The target was a putative DNA packaging protein.

Target sequence: MADILTLEEAKNYLRIDYNEDDTLLQSLMIAAIDYLRDAINDFDKKVTKEKFIKRAKILACVLVQDWYDNREQKESKDLSYTARSLLTQLQVGDNFE

Starting minibinder sequence: SEVKKKKIKKLIKEIFKIIKELSKKLNVVVEEFNIDDDEDIYSFIVYGRKILNRFIKAFEESDADSDDSEEIKEMLDKLMSLINELFQLL

In silico complex, binder last:
């Protein structure tokens, strides 16, 4: 199975240019992809489409960003409104069923 | 593709404009973002979404009955719409 999002790509999208949190970021990336796989019907089938992969990468980085930025706070683990808006587009925006 | 590139450039410009206006109205400091190549557009969506989160939080903490509250709410909706539209084009 090919990796959907590499650490290098994620750090580039998040504009992180240091290495101290690489292990944490990798863990969050895995969690983000798992979350998307559970939240989006037919995720494994949809990732064969280039447009879906690109959007999935962006959304995964959004999840990592929220979890990374809030890692020291006791805030809700629910998705932010803005992250949910992007997720909804991936859940309903493809008529490939 | 030429039409798609022009639309993307227009959306980015509108997003920057609204971010600048909201930053002033909500008194929220926003870091600068530079787009040098096409890969930066992906980063820009991530950035714009984070900034919108900050604006929504600041708006919720403000007095909802102020003279500007309807205008600010419309601008927040517009910013999310533009980010969604840019997200769809990629």
């Amino acid at each position: 199975m090919a990796d959907i999002l590499t650490l290098e790509e994620a750090k580039n999208y998040l504009r992180i240019d240091y290495n101290e949190d690489d292990t944490l970021l990798q863990s969050l990336m895995i969690a983000a992809i798992d979350y998307l796989r559970d939240a989006i019907n037919d995720f494994d089938k949809k990732v064969t489409k280039e447009k879906f992969i690109k959007r999935a990468k962006i959304l995964a980085c959004v999840l990592v960003q929220d979890w990374y930025d809030n890692r020291e706070q006791k805030e809700s683990k629910d998705l932010s409104y803005t992250a949910r808006s992007l997720l909804t587009q991936l859940q309903v925006g493809d008529n490939f069923e | 593709s030429e039409v798609k590139k022009k639309k993307i450039k227009k959306l980015i410009k509108e997003i920057f404009k609204i971010i600048k206006e909201l930053s002033k109205k909500l008194n929220v400091v926003v870091e600068e973002f530079n787009i040098d190549d096409d890969e930066d557009i992906y980063s820009f969506i991530v950035y714009g979404r984070k900034i919108l989160n900050r604006f929504i939080k600041a708006f919720e903490e403000s007095d909802a009955d102020s003279d500007d509250s309807e205008e600010i709410k419309e601008m927040l909706d517009k910013l999310m719409s533009l980010i969604n539209e840019l997200f769809q084009l990629l």

All structures and effects reported here were computed rather than measured, with each effect resting on an assessment of the predicted interface.

## Mutant 1

With Y42P + M80N, the predicted affinity for the target stayed about where it was. In binder helix 2, Tyr42 had packed against target Tyr13, Lys54 and Ile58; proline kept Tyr13 and Ile58. In helix 3, Met80 had rested on target Tyr81, Thr82, Ser85 and Leu86, whereas asparagine packed only against Tyr81 and hydrogen-bonded to Tyr81 and Ser85. The mutations could have been individually neutral or have offset each other, and neither was retained.

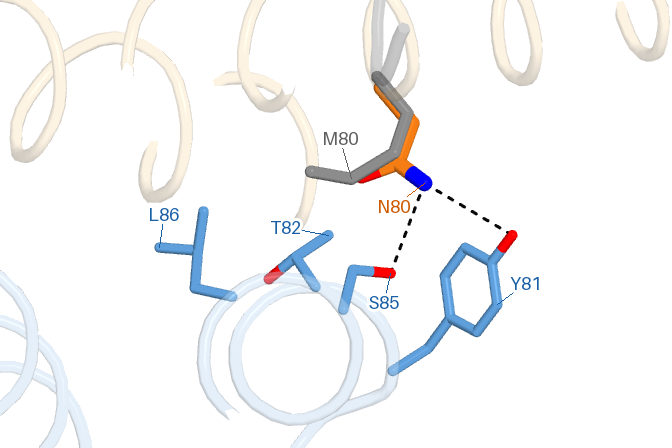
M80N beside target Tyr81, Thr82, Ser85 and Leu86, with the old side chain gray, the new one orange and target residues blue. Dashes in these pictures mark polar contacts in a single prediction; only those that persist from model to model count as bonds in the text.

## Mutant 2

S43L was predicted to bind far worse than the baseline. Ser43, in binder helix 2, had hydrogen-bonded to the backbone of target Asn12 and Tyr13. Leucine still packed against Tyr13 but lacked a hydroxyl for those bonds, and binder Asp40 lost its salt bridge to target Arg15. The site appeared to suit a small, polar side chain.

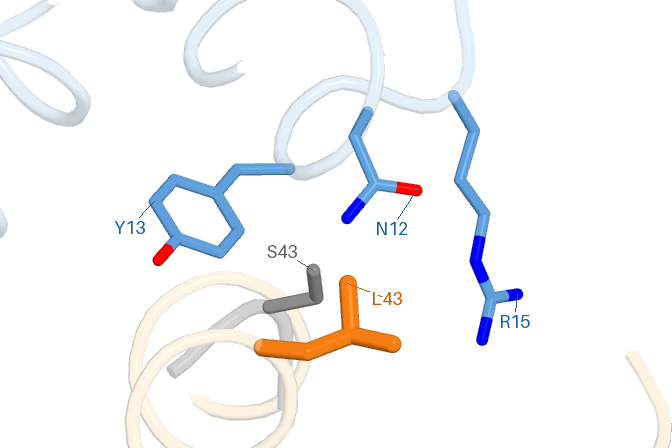
S43L beside target Asn12, Tyr13 and Arg15.

## Mutant 3

Carrying N53Q + I83W, the binder was severely impaired in predicted binding. In helix 2, Gln53 kept asparagine's hydrogen bond to target Thr82 but lost the packing. In helix 3, Ile83 had only grazed target Leu86, while tryptophan packed against Thr82 and Leu86. Further away, binder Asp40 and Ser43 lost their polar bonds to the target. The added bulk may have shifted the binder, although neither mutation was tested alone.

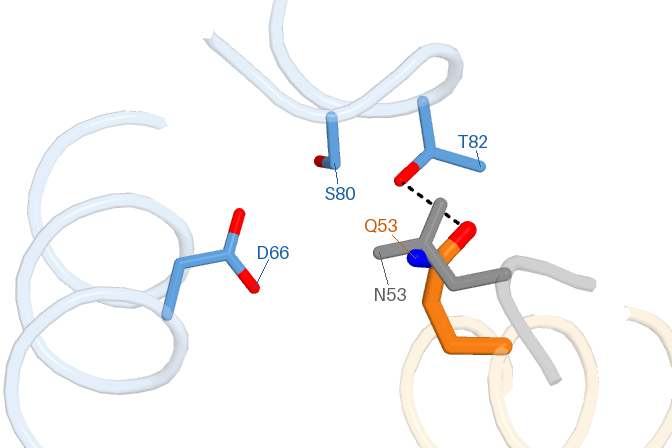
N53Q beside target Asp66, Ser80 and Thr82.

## Mutant 4

With L90Y, the computed affinity fell sharply. The binder's C-terminal Leu90 had lightly touched target Lys51, Lys54, Arg55 and Ile58. Tyrosine brushed only Lys54, and binder Asn84 lost a backbone hydrogen bond to target Gln89. The aromatic ring may have fitted poorly, but such small contact changes did not fully explain the loss.

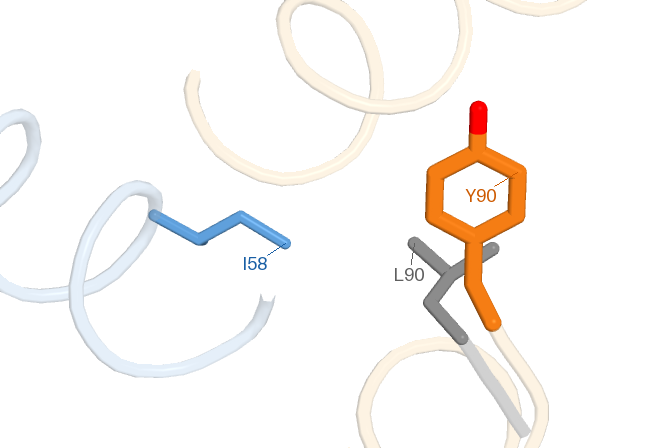
L90Y beside target Ile58.

## Mutant 5

The prediction for I56F + F87N was much weaker binding. The mutant could not be placed reliably on the target, so its contacts were unknown. In the baseline, Ile56 of binder helix 2 packed against target Tyr81, while Phe87 of helix 3 lay against target Arg55, Ile58, Leu86, Gln89 and Leu90. Replacing that ring with a small amide plausibly removed a hydrophobic anchor, though the bulkier Phe56 could also have contributed.

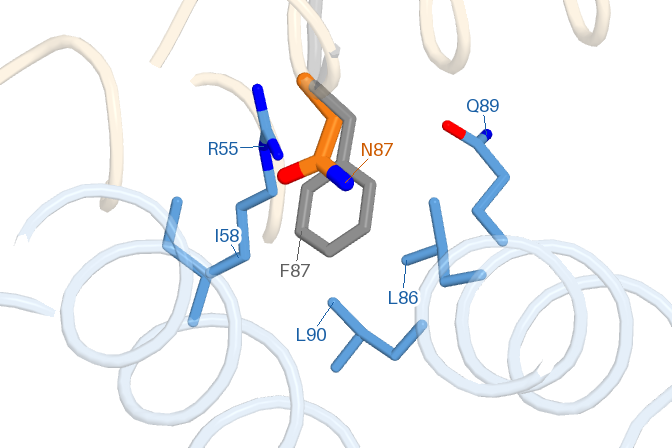
F87N laid onto the baseline pose, beside target Arg55, Ile58, Leu86, Gln89 and Leu90.

## Mutant 6

Carrying L89D, the binder was essentially unchanged in predicted binding. Both leucine and aspartate at this late position in helix 3 made only glancing contact with target Arg55. The new negative charge formed no salt bridge, which suggested a peripheral position, and Leu89 stayed in the baseline.

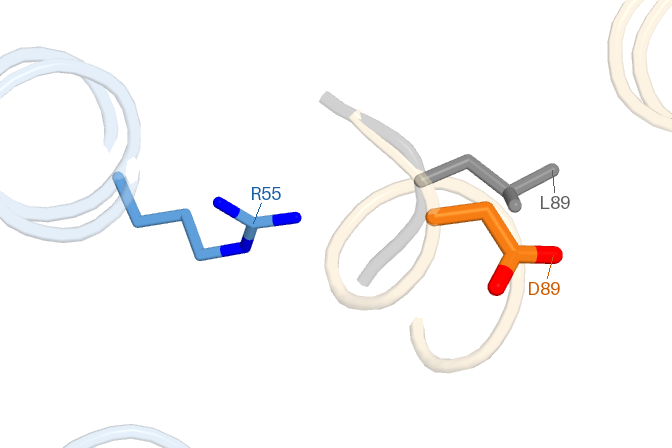
L89D beside target Arg55.

## Mutant 7

With E39I + I56V, both in binder helix 2, the predicted affinity fell. Glu39 had skimmed target Tyr13 and Ile56 had packed against target Tyr81, but neither replacement kept a stable contact. The salt bridge from binder Asp40 to target Arg15 also disappeared. Valine may have been too short to reach Tyr81, although its effect was not separated from that of E39I.

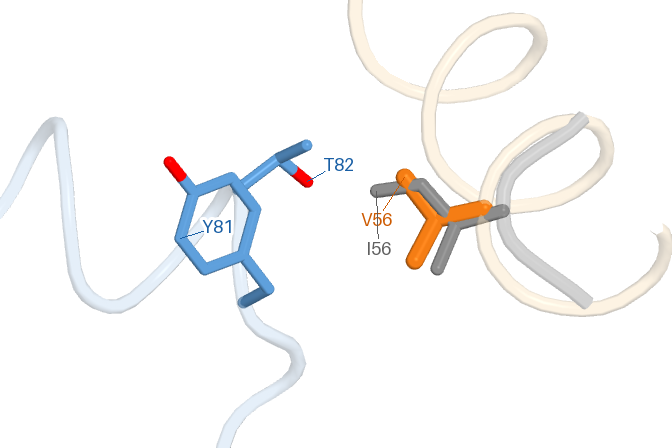
I56V beside target Tyr81 and Thr82.

## Mutant 8

L90K was expected to bind far worse, and no dependable arrangement of the complex emerged. The binder's terminal leucine had sat near target Lys51, Lys54 and Arg55, as well as Ile58. A lysine there would have brought positive charge to an already basic patch, making repulsion a plausible explanation.

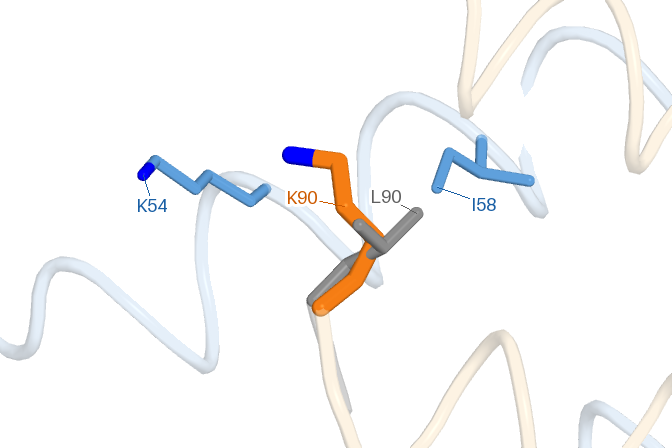
L90K laid onto the baseline pose, beside target Lys54 and Ile58.

## Mutant 9

Carrying N84V, the binder was impaired in modelled binding. Asn84, in helix 3, had hydrogen-bonded to target Ser85 and Gln89, while valine kept only the packing against Gln89. These polar target residues apparently favored a partner capable of hydrogen bonding.

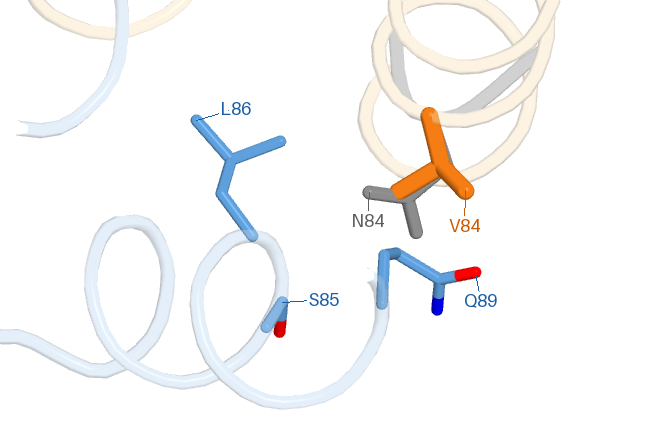
N84V beside target Ser85, Leu86 and Gln89.

## Mutant 10

With Y42P alone, the predicted affinity rose, and this mutant became the baseline. Proline again packed against target Tyr13 and Ile58 while giving up tyrosine's contact with Lys54. Binder Ser43 exchanged its hydrogen bonds to the backbone of target Asn12 and Tyr13 for bonding to Arg15. The contacts did not clearly explain the gain, but a compact, rigid ring early in helix 2 may have fitted this surface better.

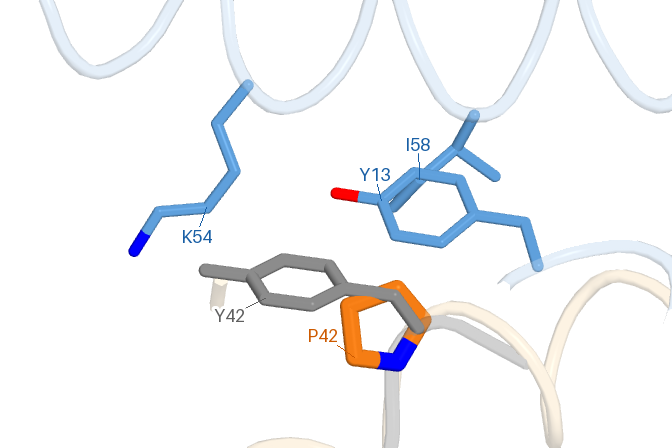
Y42P beside target Tyr13, Lys54 and Ile58.

## Mutant 11

The prediction for V46I + Q88L was tighter binding, and both mutations were carried forward. In binder helix 2, Val46 had loosely bordered target Tyr13, Leu14, Ile58, Cys61, Val62 and Gln65; the longer isoleucine packed against Tyr13 and Ile58. In helix 3, Leu88 kept glutamine's backbone hydrogen bond to target Arg55 and added packing against Gln89. Binder Ser43 returned to its earlier partners, while Asn84 stopped hydrogen-bonding to target Gln89. Closer nonpolar packing probably helped, but neither mutation could be credited individually.

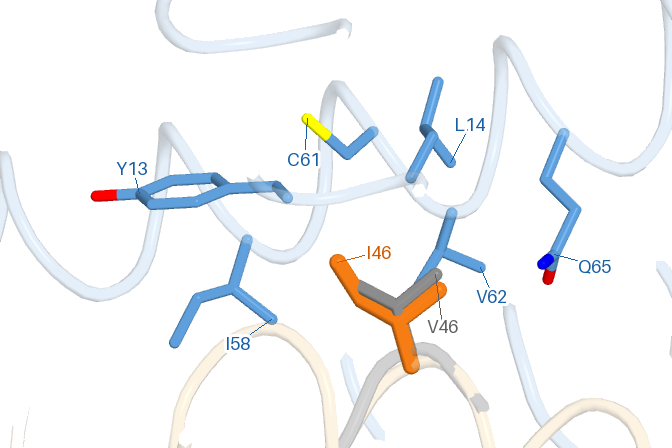
V46I beside target Tyr13, Leu14, Ile58, Cys61, Val62 and Gln65.

## Mutant 12

Carrying E14M + L52H, the binder was greatly impaired in predicted binding. Position 14, in helix 1, had no lasting target contact with either side chain. In helix 2, Leu52 had packed against target Thr82, which histidine hardly reached. Binder Asn53, Ile56 and Met80 also lost packing against target Thr82, Tyr81 and Leu86, respectively. The polar ring may have disturbed this cluster, though an indirect effect of E14M remained possible.

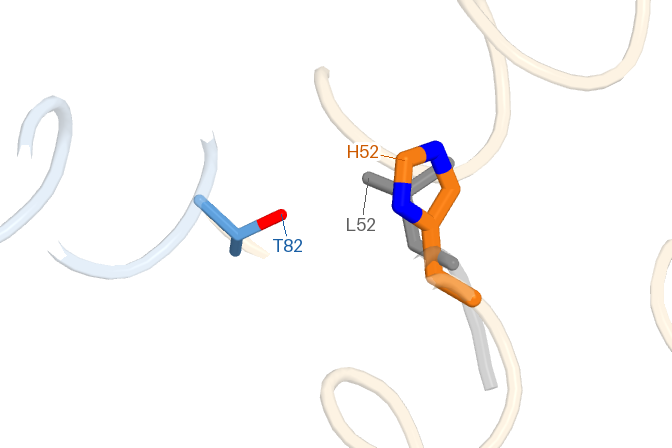
L52H beside target Thr82.

## Mutant 13

With R49V + L82N, the computed affinity held roughly steady, and the baseline was kept. Arg49, in binder helix 2, had formed a salt bridge with target Asp66 and hydrogen bonds with Gln65, Ser80 and Thr82. Valine preserved only the packing against Val62 and Thr82. New hydrogen bonds, from binder Asn53 to target Asp66 and a backbone bond between binder Ile46 and target Gln65, may have compensated. Binder position 82, in helix 3, stayed off the interface.

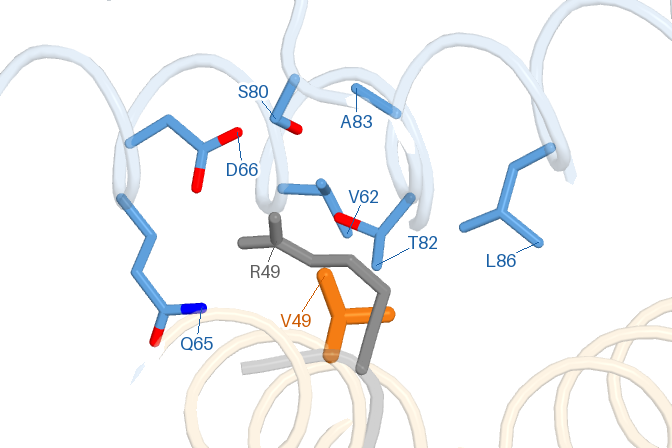
R49V beside target Val62, Gln65, Asp66, Ser80, Thr82, Ala83 and Leu86.

## Mutant 14

K50R + D77E was predicted to make little difference and was not adopted. Like lysine, Arg50 in binder helix 2 packed against target Gln65 and formed a salt bridge with Asp69. Neither acid at position 77, in helix 3, engaged the target consistently. Conserving the charges evidently conserved the interactions.

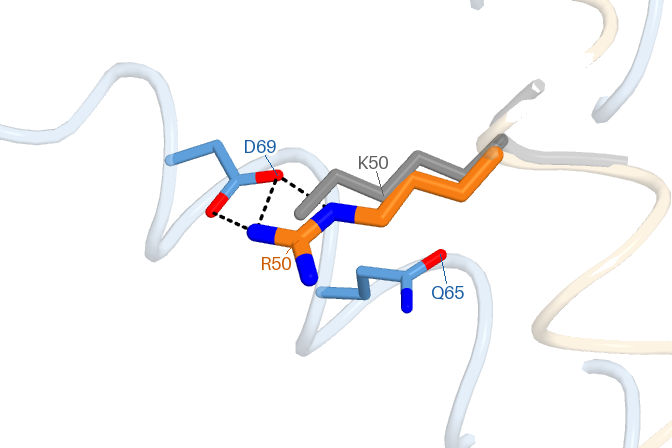
K50R beside target Gln65 and Asp69.

## Mutant 15

Carrying M80N alone, the binder was weaker than the baseline in predicted binding. Asparagine hydrogen-bonded to target Tyr81 and Ser85, but lost all of methionine's packing against Tyr81, Thr82, Ser85 and Leu86. The polar bonds seemingly could not replace that nonpolar surface. This suggested that in mutant 1 the cost of M80N had cancelled the benefit of Y42P.

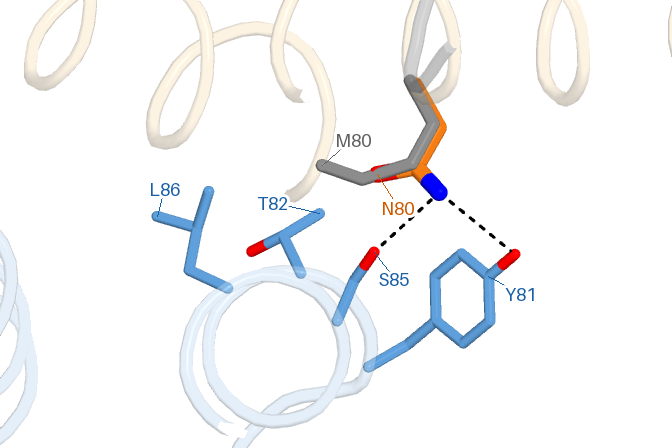
M80N beside target Tyr81, Thr82, Ser85 and Leu86.

## Mutant 16

With I83M + L89Q, both in binder helix 3, the modelled affinity fell. Met83 lost isoleucine's faint contact with target Leu86, and binder Met80 also stopped packing there. Binder Gln89 grazed target Arg55 as leucine had. Since position 89 had tolerated aspartate, I83M was the likelier cause, although it was not isolated.

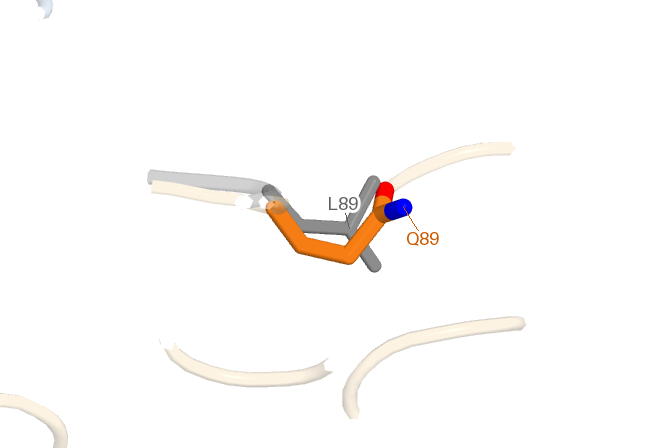
L89Q, with no target residue close enough to be drawn.

## Mutant 17

The prediction for K50R + L90V was little change in binding, so the baseline stood. Binder Arg50 again preserved the contacts with target Gln65 and Asp69. At the binder's C terminus, valine packed against target Lys54 and Ile58, which leucine had only brushed. Given the tyrosine and lysine results, this position appeared to prefer a modest aliphatic side chain.

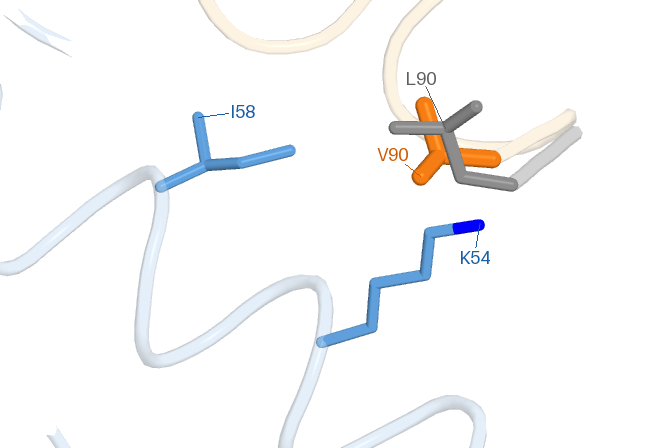
L90V beside target Lys54 and Ile58.

## What the predictions favored

The best design was mutant 11, which carried Y42P + V46I + Q88L and was predicted to bind far better than the starting design, with a confidently modelled interface.

Final sequence: SEVKKKKIKKLIKEIFKIIKELSKKLNVVVEEFNIDDDEDIPSFIIYGRKILNRFIKAFEESDADSDDSEEIKEMLDKLMSLINELFLLL

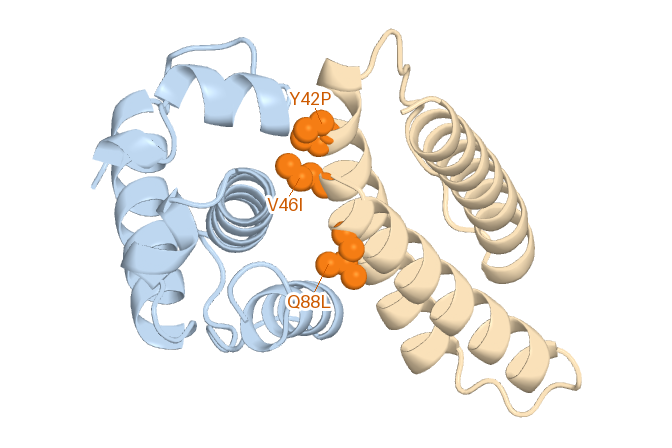
The final complex, with the target pale blue, the binder pale orange and side chains that differ from the start as orange spheres.

The predictions favored nonpolar packing from binder helices 2 and 3. Target Tyr13 and Ile58 were well served by binder Pro42 and Ile46, with Ile45 also against Ile58. The target surface from Tyr81 to Leu90 suited binder Leu52, Ile56, Met80, Phe87 and Leu88, although only Met80 among these was tested alone.

Polar side chains were favored at binder Ser43, facing the backbone of target Asn12 and Tyr13, and at Asn84, facing target Ser85. Binder Asp40 paired with target Arg15, and either lysine or arginine at position 50 paired with target Asp69, whereas the polar network of binder Arg49 appeared replaceable.

The predictions argued against leucine at binder position 43, valine at 84, asparagine in place of Met80, and aromatic or positively charged residues at the C terminus. Less certainly, they discouraged polar replacements at 52 and 87 and changes to Ile56 or Ile83.